# Design review: an antibody Fv against a Treponema HPt domain-containing protein

Target, an HPt domain-containing protein from Treponema sp. (residues unprefixed): MDLCETLATINVDIEEALGRFMGNKDLLVMMYKKMPDSINKNKDIIPDIQAGNIDAAIQKAHTLKGNMGNLSIKPMYEAYAKITEQLRAGDTAGATEGVNAIQDYQNKLLEILANC

Starting Fv (chains H: and L:, each numbered sequentially): VH: QVQLTESGPGLVAPSQSLSITCTVSGFSSTGYVDHWVRQPPGKGLEWLVVIFSDGSAFYNSALKSRLSISKDNSKSQVFLKMNSLQTDDTAMYYCARGSKKPYWGQGTTLTVSS VL: DIELTQSPATLSVTPGDSVSLSCRASQSVDNELHWYQQKSHESPRLLIKYTSKSVSGIPSRFSGSGSGTDFTLSINSVETEDFGMYFCQQSSGSNYTFGGGTKLEIK

The two are predicted to dock like this:
């Protein structure tokens, strides 16, 4: 299976993402392949929460929300959208639960992108 | 109701630079990317560049050395700059927002003439 | 870049006629060929995506067919609002490209 077909099996909306790129599949694939770096740069949200660095945690969650939304990676978009709102409202316990809950999906995505 | 509006200089001399702005209103969607596309008079469309909400961008490889794109999310604006203009850069310039369906602006005309 | 050649350049018809517009690619684009309509002084409007897939809000008289390098947009019983320019666009290459267009005009 090509990369887009594989991503579709984990609830990435490929048709919607292609619409954003005006049907340019090569550009879309290039952007998926950049996501491991974005995820790794922004993954340490819980350490920031534990250190009281709430503004840094918000920045990381919001960056992941934006990048996942642009590429129609629905489960991560929805998770980090909620985490961002929880952090802005001071709900650090809810945000921590949200980060932990998305980790299995996030690891599966990273595994797929590492083998492409 | 989503609206995209381009604004630019209209007439520019050769070797000068183009700066045009796309202003987006009425949009409240979860994900999108923004494009610039041009259309020379009586000809087809040519894609120029795409920009993501985080400011990262990808350019048409033939034009990459002359193009730059940026955005201001607080004003819902996207900015296109093209350097070293020549007469064959004369075209209608459109911004477009890709989401579930494409939203196009009405375009702004650039004439490059001495 | 993948070159798209549209023919004819101009097609003069009477409302009610059925027409076919051709798009030929310089190399295979699989099914990644899309059709746009552009009326005078308006922005482009997507009609057909991925060779033959319908787009919400587009009349059923528009249909697409083809594969690889040869593609056709068909308009069954042209209406007066259909006159204008029609472009094909490919999304298979690293830069997507558009055809030069076919003008559909009243005879």
């Amino acid at each position: 299976m090509d990369l887009c077909e594989t991503l579709a099996t984990i609830n990435v909306d490929i048709e919607e993402a292609l619409g954003r790129f005006m049907g340019n599949k090569d550009l879309l694939v290039m952007m998926y392949k950049k996501m491991p770096d974005s995820i790794n740069k922004n993954k340490d949200i819980i350490p920031d929460i534990q250190a009281g660095n709430i503004d840094a945690a918000i920045q990381k969650a919001h960056t992941l929300k934006g990048n996942m939304g642009n590429l129609s990676i629905k489960p991560m978009y929805e998770a980090y959208a909620k985490i961002t709102e929880q952090l802005r409202a001071g709900d650090t316990a809810g945000a921590t639960e949200g980060v932990n809950a998305i980790q299995d999906y996030q690891n599966k995505l990273l595994e797929i992108l590492a083998n492409c | 109701q989503v609206q995209l509006t381009e604004s630019g200089p209209g007439l520019v001399a050769p070797s000068q630079s183009l700066s045009i702005t796309c202003t987006v209103s009425g949009f409240s969607s979860t994900g999108y990317v923004d494009h610039w596309v041009r259309q020379p008079p009586g000809k087809g469309l040519e894609w120029l560049v795409v920009i993501f909400s985080d400011g990262s961008a990808f350019y048409n490889s033939a034009l990459k050395s002359r193009l730059s794109i940026s955005k201001d999310n607080s004003k819902s604006q996207v900015f296109l700059k093209m350097n070293s203009l020549q007469t064959d850069d004369t075209a209608m310039y459109y911004c477009a927002r890709g989401s579930k369906k494409p939203y196009w602006g009405q375009g702004t005309t650039l004439t490059v003439s001495s | 870049d993948i070159e798209l050649t549209q023919s004819p350049a101009t097609l003069s018809v009477t409302p009610g006629d059925s027409v076919s517009l051709s798009c030929r690619a310089s190399q295979s684009v699989d099914n990644e060929l899309h059709w746009y309509q552009q009326k005078s002084h308006e922005s482009p409007r997507l009609l057909i995506k991925y060779t033959s897939k319908s787009v919400s809000g587009i009349p059923s008289r528009f249909s697409g067919s083809g594969s690889g390098t040869d593609f056709t947009l068909s308009i069954n019983s042209v209406e007066t609002e259909d006159f204008g320019m029609y472009f094909c666009q490919q999304s298979s290459g690293s830069n997507y490209t558009f055809g030069g267009g076919t003008k559909l005009e009243i005879k």

Every structure and outcome described here was computed, and none comes from a binding experiment.

## CDR-L3, CDR-H3 and the M22–N24 loop

The first mutant, L:G93T, was predicted to bind better than the starting design. In CDR-L3, threonine only grazed the target's N24 and D26, as glycine had, but neighboring L:S94 gained a backbone hydrogen bond to N24. The benefit may therefore have come from a shift in the loop's backbone. This mutant became the running best.

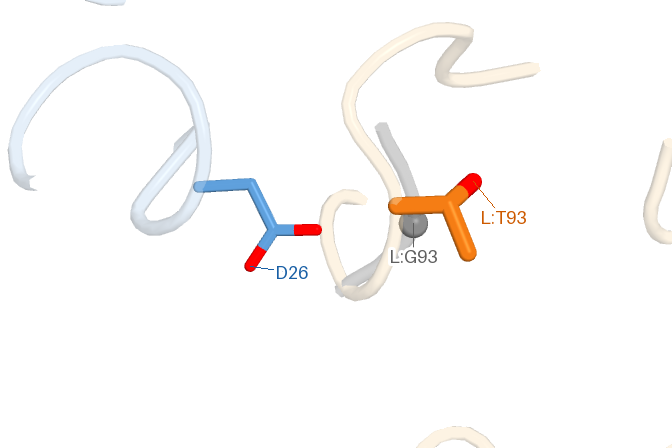
L:G93T beside D26, with the old side chain in gray, the new one in orange and the target in blue. Only one of the repeated predictions is pictured each time, with dashes for its possible hydrogen bonds; the text follows the consensus of the predictions, so the two can differ.

H:G98D, in CDR-H3, was computed to be unfavorable and was dropped. The glycine had made only glancing contact with G19 and R20, and with aspartate the complex could not be modelled reliably. An acid near an arginine might suggest a salt bridge, but there was no dependable structure to show what it did.

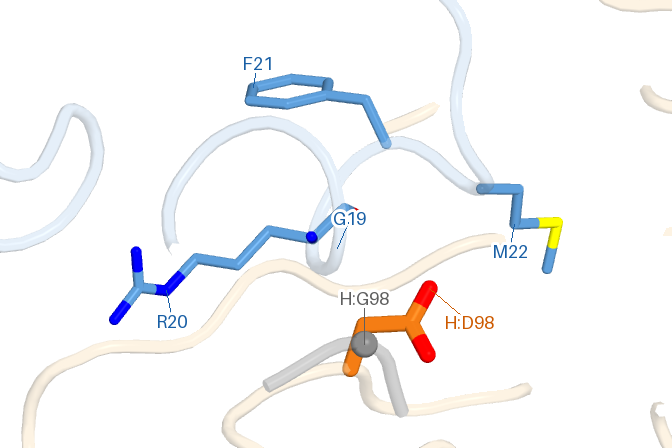
H:G98D with target residues G19, R20, F21 and M22.

The pair H:Y32R/L:Y96R was predicted to bind worse and was not kept. H:Y32 in CDR-H1 had lain at the edge of R20 and N70, while L:Y96 in CDR-L3 had rested against N24. Both aromatic rings gave way to flexible, positively charged side chains. The binding geometry became uncertain, and neither arginine could be blamed individually.

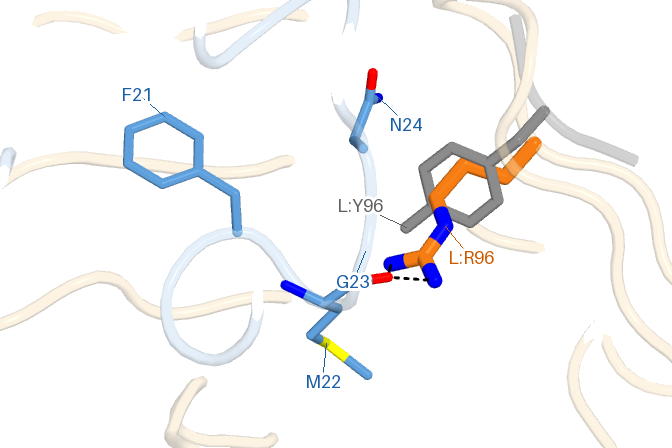
L:Y96R near the target's F21, M22, G23 and N24.

## The heavy-chain CDRs and the light chain beside G23

H:T30S/H:G31D/L:S92G was predicted to be damaging, leaving the running best unchanged. In CDR-H1, H:T30 had packed against Y77 and the backbone of H:G31 had hydrogen-bonded to R20; L:S92 had only brushed D26. The substitutions removed a methyl group, added a charge and loosened CDR-L3, but no trustworthy placement emerged to show which mattered.

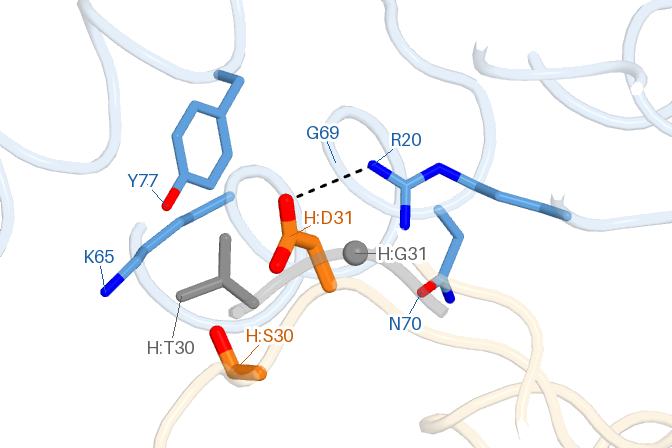
H:T30S/H:G31D with R20, K65, G69, N70 and Y77 of the target.

The mutant H:F58Y/H:G98R/L:H34Y was predicted to bind far worse and was discarded. H:F58 in CDR-H2 had covered a largely nonpolar helical patch formed by L27, M30, M31 and K34, whereas H:G98 and L:H34 had hardly reached the target. A hydroxyl on that patch, a positive charge near R20 or a larger ring near G23 could each have been costly, but the modelled complex was too uncertain to tell.

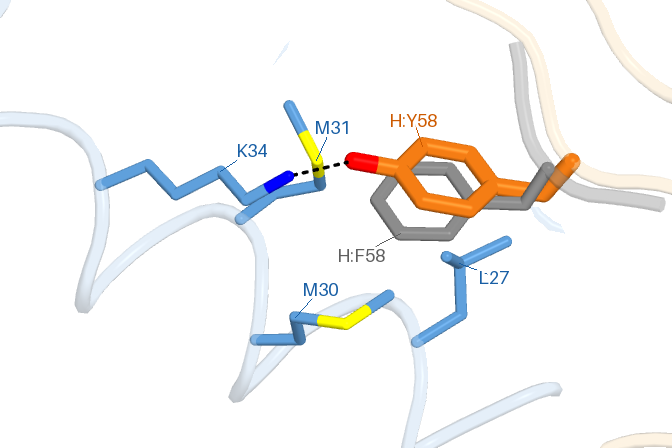
H:F58Y and the target's L27, M30, M31 and K34.

H:F52D/H:G98M was computed to be favorable, and both substitutions were carried forward. In CDR-H2, H:F52 had contacted F21 and M31, and the smaller aspartate kept only M31. H:V50 now packed against F21, H:S56 against M31 and L:Y36 against M22. Meanwhile H:M98 lay against R20, which glycine had scarcely reached. Methionine plausibly suited the aliphatic part of the arginine, although neither substitution was tested alone.

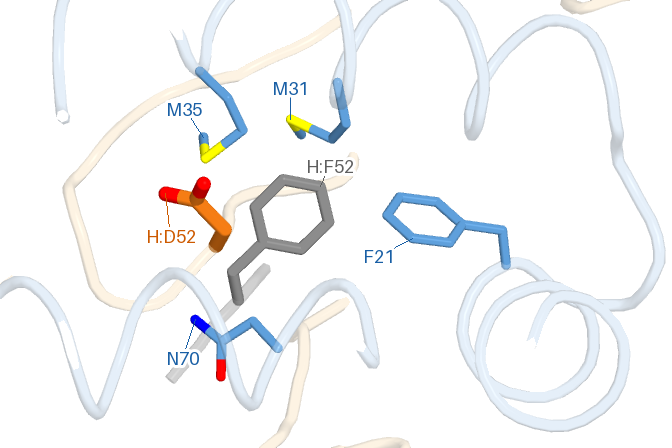
H:F52D among target residues F21, M31, M35 and N70.

With H:V33L/L:S91G, the design was predicted to bind far worse, so neither was retained. Leucine in CDR-H1 touched R20 and F21, as valine had. L:S91 had hydrogen-bonded to the G23 backbone and packed against G23 and N24; glycine instead made a main-chain hydrogen bond with K25. The light chain gained contacts with L18, G23 and K25, while CDR-H2 lost contacts with F21, M31 and N67. This pattern suggested that the Fv had tilted toward its light chain.

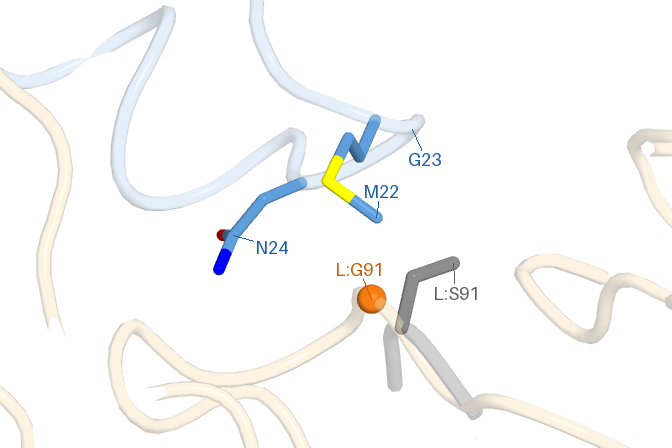
L:S91G at the target's M22, G23 and N24.

H:G31N/H:S53T/L:T93G was computed to be strongly unfavorable and was set aside. H:N31 exchanged glycine's backbone hydrogen bond to R20 for packing against G69 and a hydrogen bond to N70. H:T53 preserved serine's bond to N70, while L:G93 lost threonine's backbone bond to N24. Elsewhere, L:Y96 gained a bond to the F21 backbone, but H:T30 lost its bond to Y77, H:W47 left L27 and H:V50 left F21. The new polar contacts apparently did not make up for these losses.

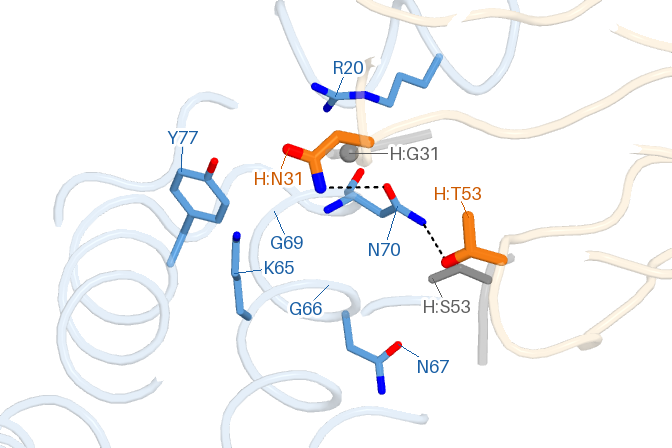
H:G31N/H:S53T with target residues R20, K65, G66, N67, G69, N70 and Y77.

## CDR-L3 near L27 and CDR-H1 near G69

The CDR-L3 mutant L:T93Q/L:S94N/L:Y96I was predicted to be advantageous and became the running best. L:Q93 kept the backbone hydrogen bond to N24. L:N94 only skimmed the surface, giving up serine's backbone bond to N24 and its contact with L27. L:I96 packed against M22, N24 and L27, as tyrosine had, and L:Y36 lost contact with M22. These contacts did not explain the gain, though a compact aliphatic side chain may have fitted more easily between M22 and L27.

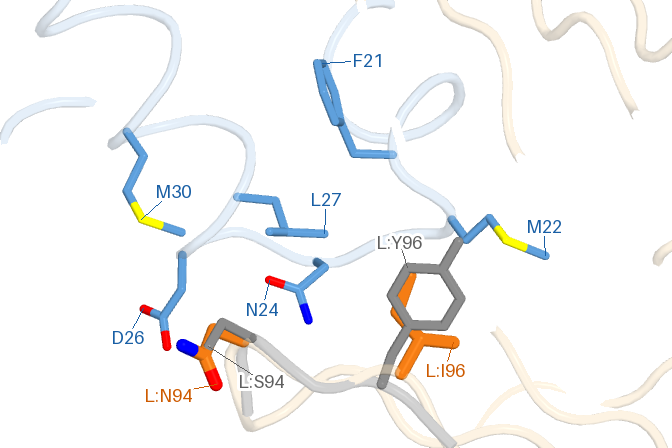
L:S94N/L:Y96I beside the target's F21, M22, N24, D26, L27 and M30.

Next, H:D54N/L:I96Y was predicted to be severely damaging and was rejected. In CDR-H2, H:N54 lacked aspartate's charge but still hydrogen-bonded to N67. The restored tyrosine gained packing and a hydrogen bond at F21 but no longer reached L27. H:W47, H:V50 and H:S56 came away from L27, F21 and M31, respectively, while L:Y50 met L18 and G23. H:K100 also approached the like-charged K74. Lost heavy-chain packing and charge repulsion could both have contributed.

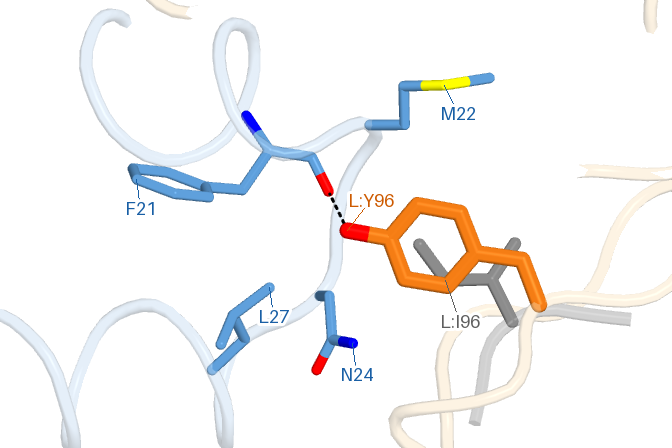
L:I96Y with F21, M22, N24 and L27 of the target.

On its own, H:G31N was predicted to bind worse, and glycine stayed. In the running best, glycine lay loosely beside R20, G69 and N70. Asparagine packed against G69, but H:S56 lost contact with K34 and the framework residue L:F98 lost M22. A side chain here may have nudged the Fv out of position, which would also fit the earlier mutants carrying aspartate or asparagine.

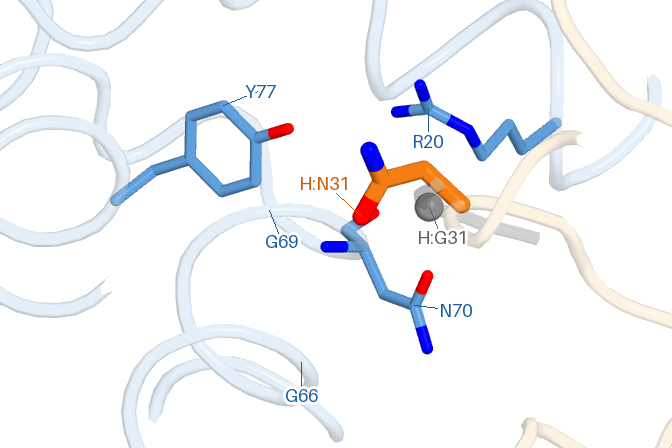
H:G31N near target residues R20, G66, G69, N70 and Y77.

The combination H:G31N/L:S91G/L:I96Y was computed to be unfavorable and was not adopted. H:N31 touched G69 and made a backbone hydrogen bond to R20, L:G91 lost serine's bond to G23, and L:Y96 again bonded to the F21 backbone. L:Y50 and L:Q93 gained contacts, but H:W47, H:V50 and H:D52 parted from L27, F21 and M31. Once more, added hydrogen bonds seemed a poor exchange for packing on that hydrophobic surface.

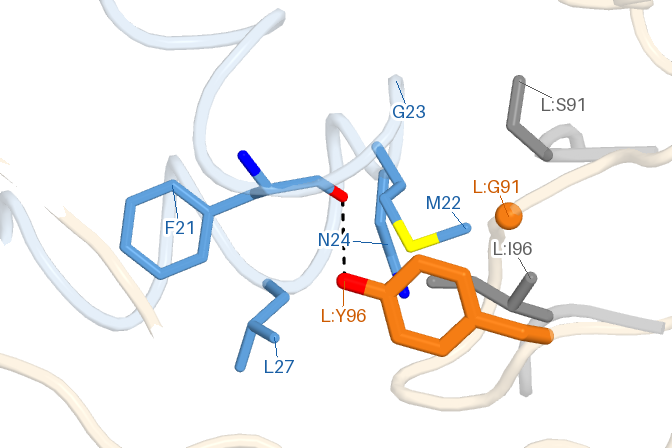
L:S91G/L:I96Y and the target's F21, M22, G23, N24 and L27.

## CDR-H2 and the residues around M22 and G23

H:S56I/L:Q93G was predicted to bind far better and became the running best. In CDR-H2, isoleucine contacted M31 and K34, as serine had, but offered more nonpolar surface to the methionine and the lysine's hydrocarbon stem. L:G93 kept the backbone hydrogen bond to N24, which in this setting needed no side chain. Fuller hydrophobic packing at H:56 was a plausible cause, but the two substitutions were not separated.

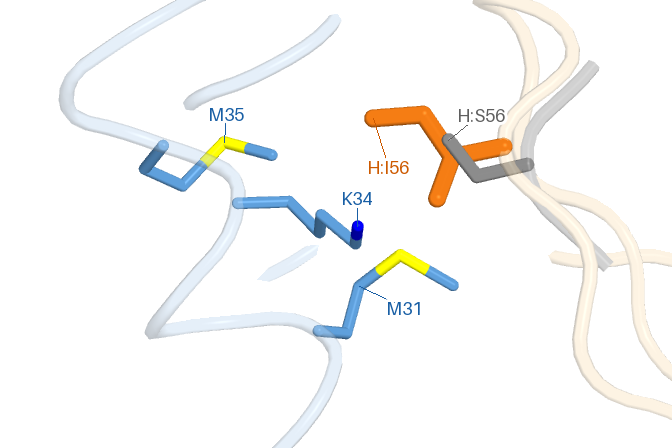
H:S56I beside target residues M31, K34 and M35.

H:M98L was predicted to be tolerated, with essentially no change, and methionine was retained. Leucine packed against the same R20 and M22, although L:F98 lost its contact with M22. This CDR-H3 site appeared to accept either of these similarly sized nonpolar side chains, with no particular need for sulfur.

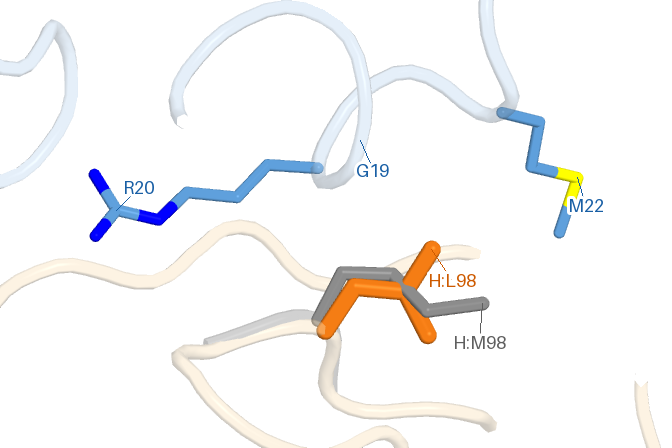
H:M98L with the target's G19, R20 and M22.

L:E32D/L:S92N was computed to be about neutral and was not carried forward. L:E32 in CDR-L1 had only grazed G23, and L:S92 in CDR-L3 had done the same at D26. Neither replacement made a consistent contact, and H:F58 lost its packing against L27. Both light-chain positions seemed peripheral enough to absorb conservative changes.

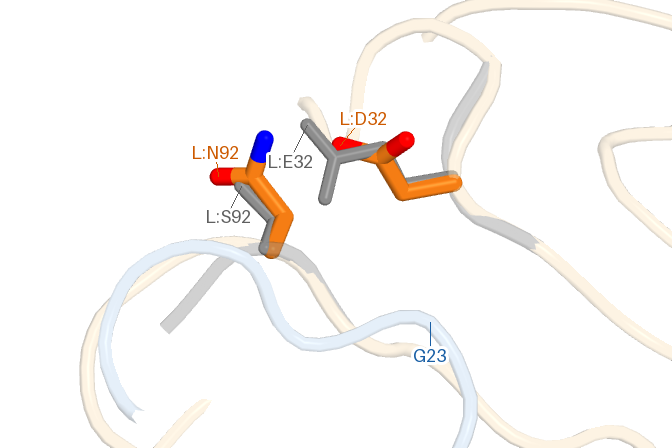
L:E32D/L:S92N near G23 of the target.

The single substitution L:S91Y was predicted to be highly damaging, so serine remained. Tyrosine spread across G23, N24, K25 and D26, and new contacts appeared from H:V50 to L27, L:G93 to D26 and L:N94 to M30. However, the hydrogen bond to the G23 backbone disappeared, as it had with glycine. A small hydroxyl-bearing residue probably matched this loop better than a broad ring, since G23 has no side chain to screen its backbone.

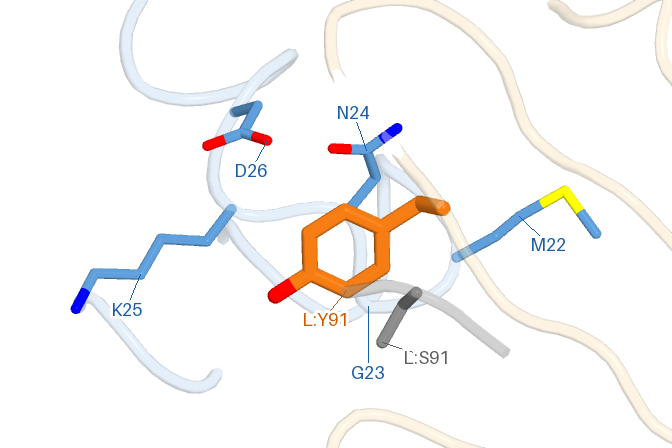
L:S91Y with target residues M22, G23, N24, K25 and D26.

H:V33L/H:D52L was predicted to bind far worse and was discarded. H:L33 kept valine's contacts with R20 and F21 and also reached N70, while H:L52 added F21 to aspartate's contact with M31. At the same time, H:V50 lost F21 and L:I96 lost L27. Crowding around F21 was a possible cause, since H:V50 had also missed that ring with phenylalanine at H:52 and in the earlier H:V33L mutant. Neither leucine was tested alone.

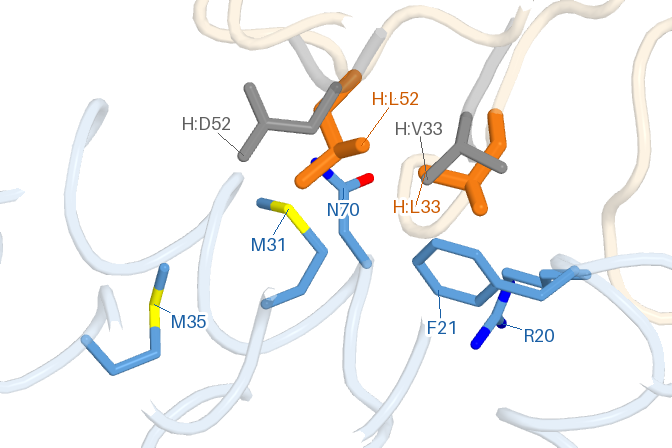
H:V33L/H:D52L among the target's R20, F21, M31, M35 and N70.

## The interface as a whole

The best design overall carried H:F52D/H:S56I/H:G98M/L:S94N/L:Y96I, with L:93 back at its original glycine. It was predicted to bind far better than the starting Fv, and its interface was modelled with confidence.

Final sequence: VH: QVQLTESGPGLVAPSQSLSITCTVSGFSSTGYVDHWVRQPPGKGLEWLVVIDSDGIAFYNSALKSRLSISKDNSKSQVFLKMNSLQTDDTAMYYCARMSKKPYWGQGTTLTVSS VL: DIELTQSPATLSVTPGDSVSLSCRASQSVDNELHWYQQKSHESPRLLIKYTSKSVSGIPSRFSGSGSGTDFTLSINSVETEDFGMYFCQQSSGNNITFGGGTKLEIK

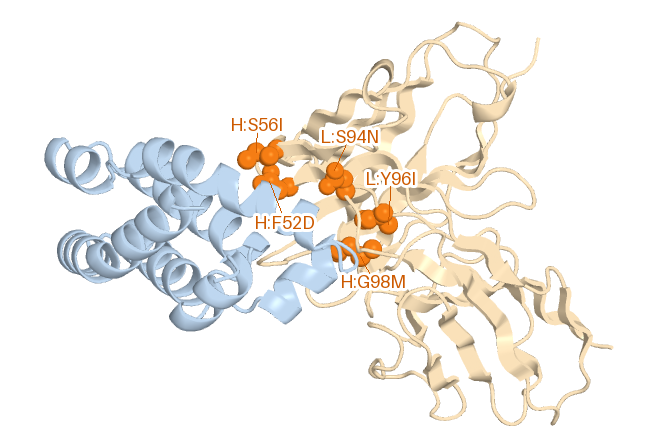
The final complex, with the target in pale blue, the binder in pale orange and the side chains that differ from the start as orange spheres.

The predictions favored nonpolar coverage of the target's F21, M22, L27, M30 and M31, extending onto R20 and K34. H:I56 and H:F58 covered the helix around M31, and methionine or leucine at H:98 lay against R20 and M22. Compact residues at H:V33, H:V50 and H:D52 appeared to leave room for F21, while L:I96 and the framework residues H:W47 and L:F98 completed the packing around M22 and L27. Several of these preferences rested on combined substitutions.

The favored polar contacts ran from H:H35, L:Q89 and L:S91 to the backbones of R20, M22 and G23, and from the short side chains of H:S53 and H:D54 to N70 and N67. CDR-L3 held N24 through its own backbone at L:93 and L:95, with no consistent side-chain preference at L:93.

The predictions disfavored replacing L:S91 or H:G31 and placing a charge at H:98. With less certainty, they also argued against enlarging H:V33 or putting tyrosine or arginine at L:96. Across the series, they favored preserving the packing on F21, L27 and M31 over adding hydrogen bonds at its expense.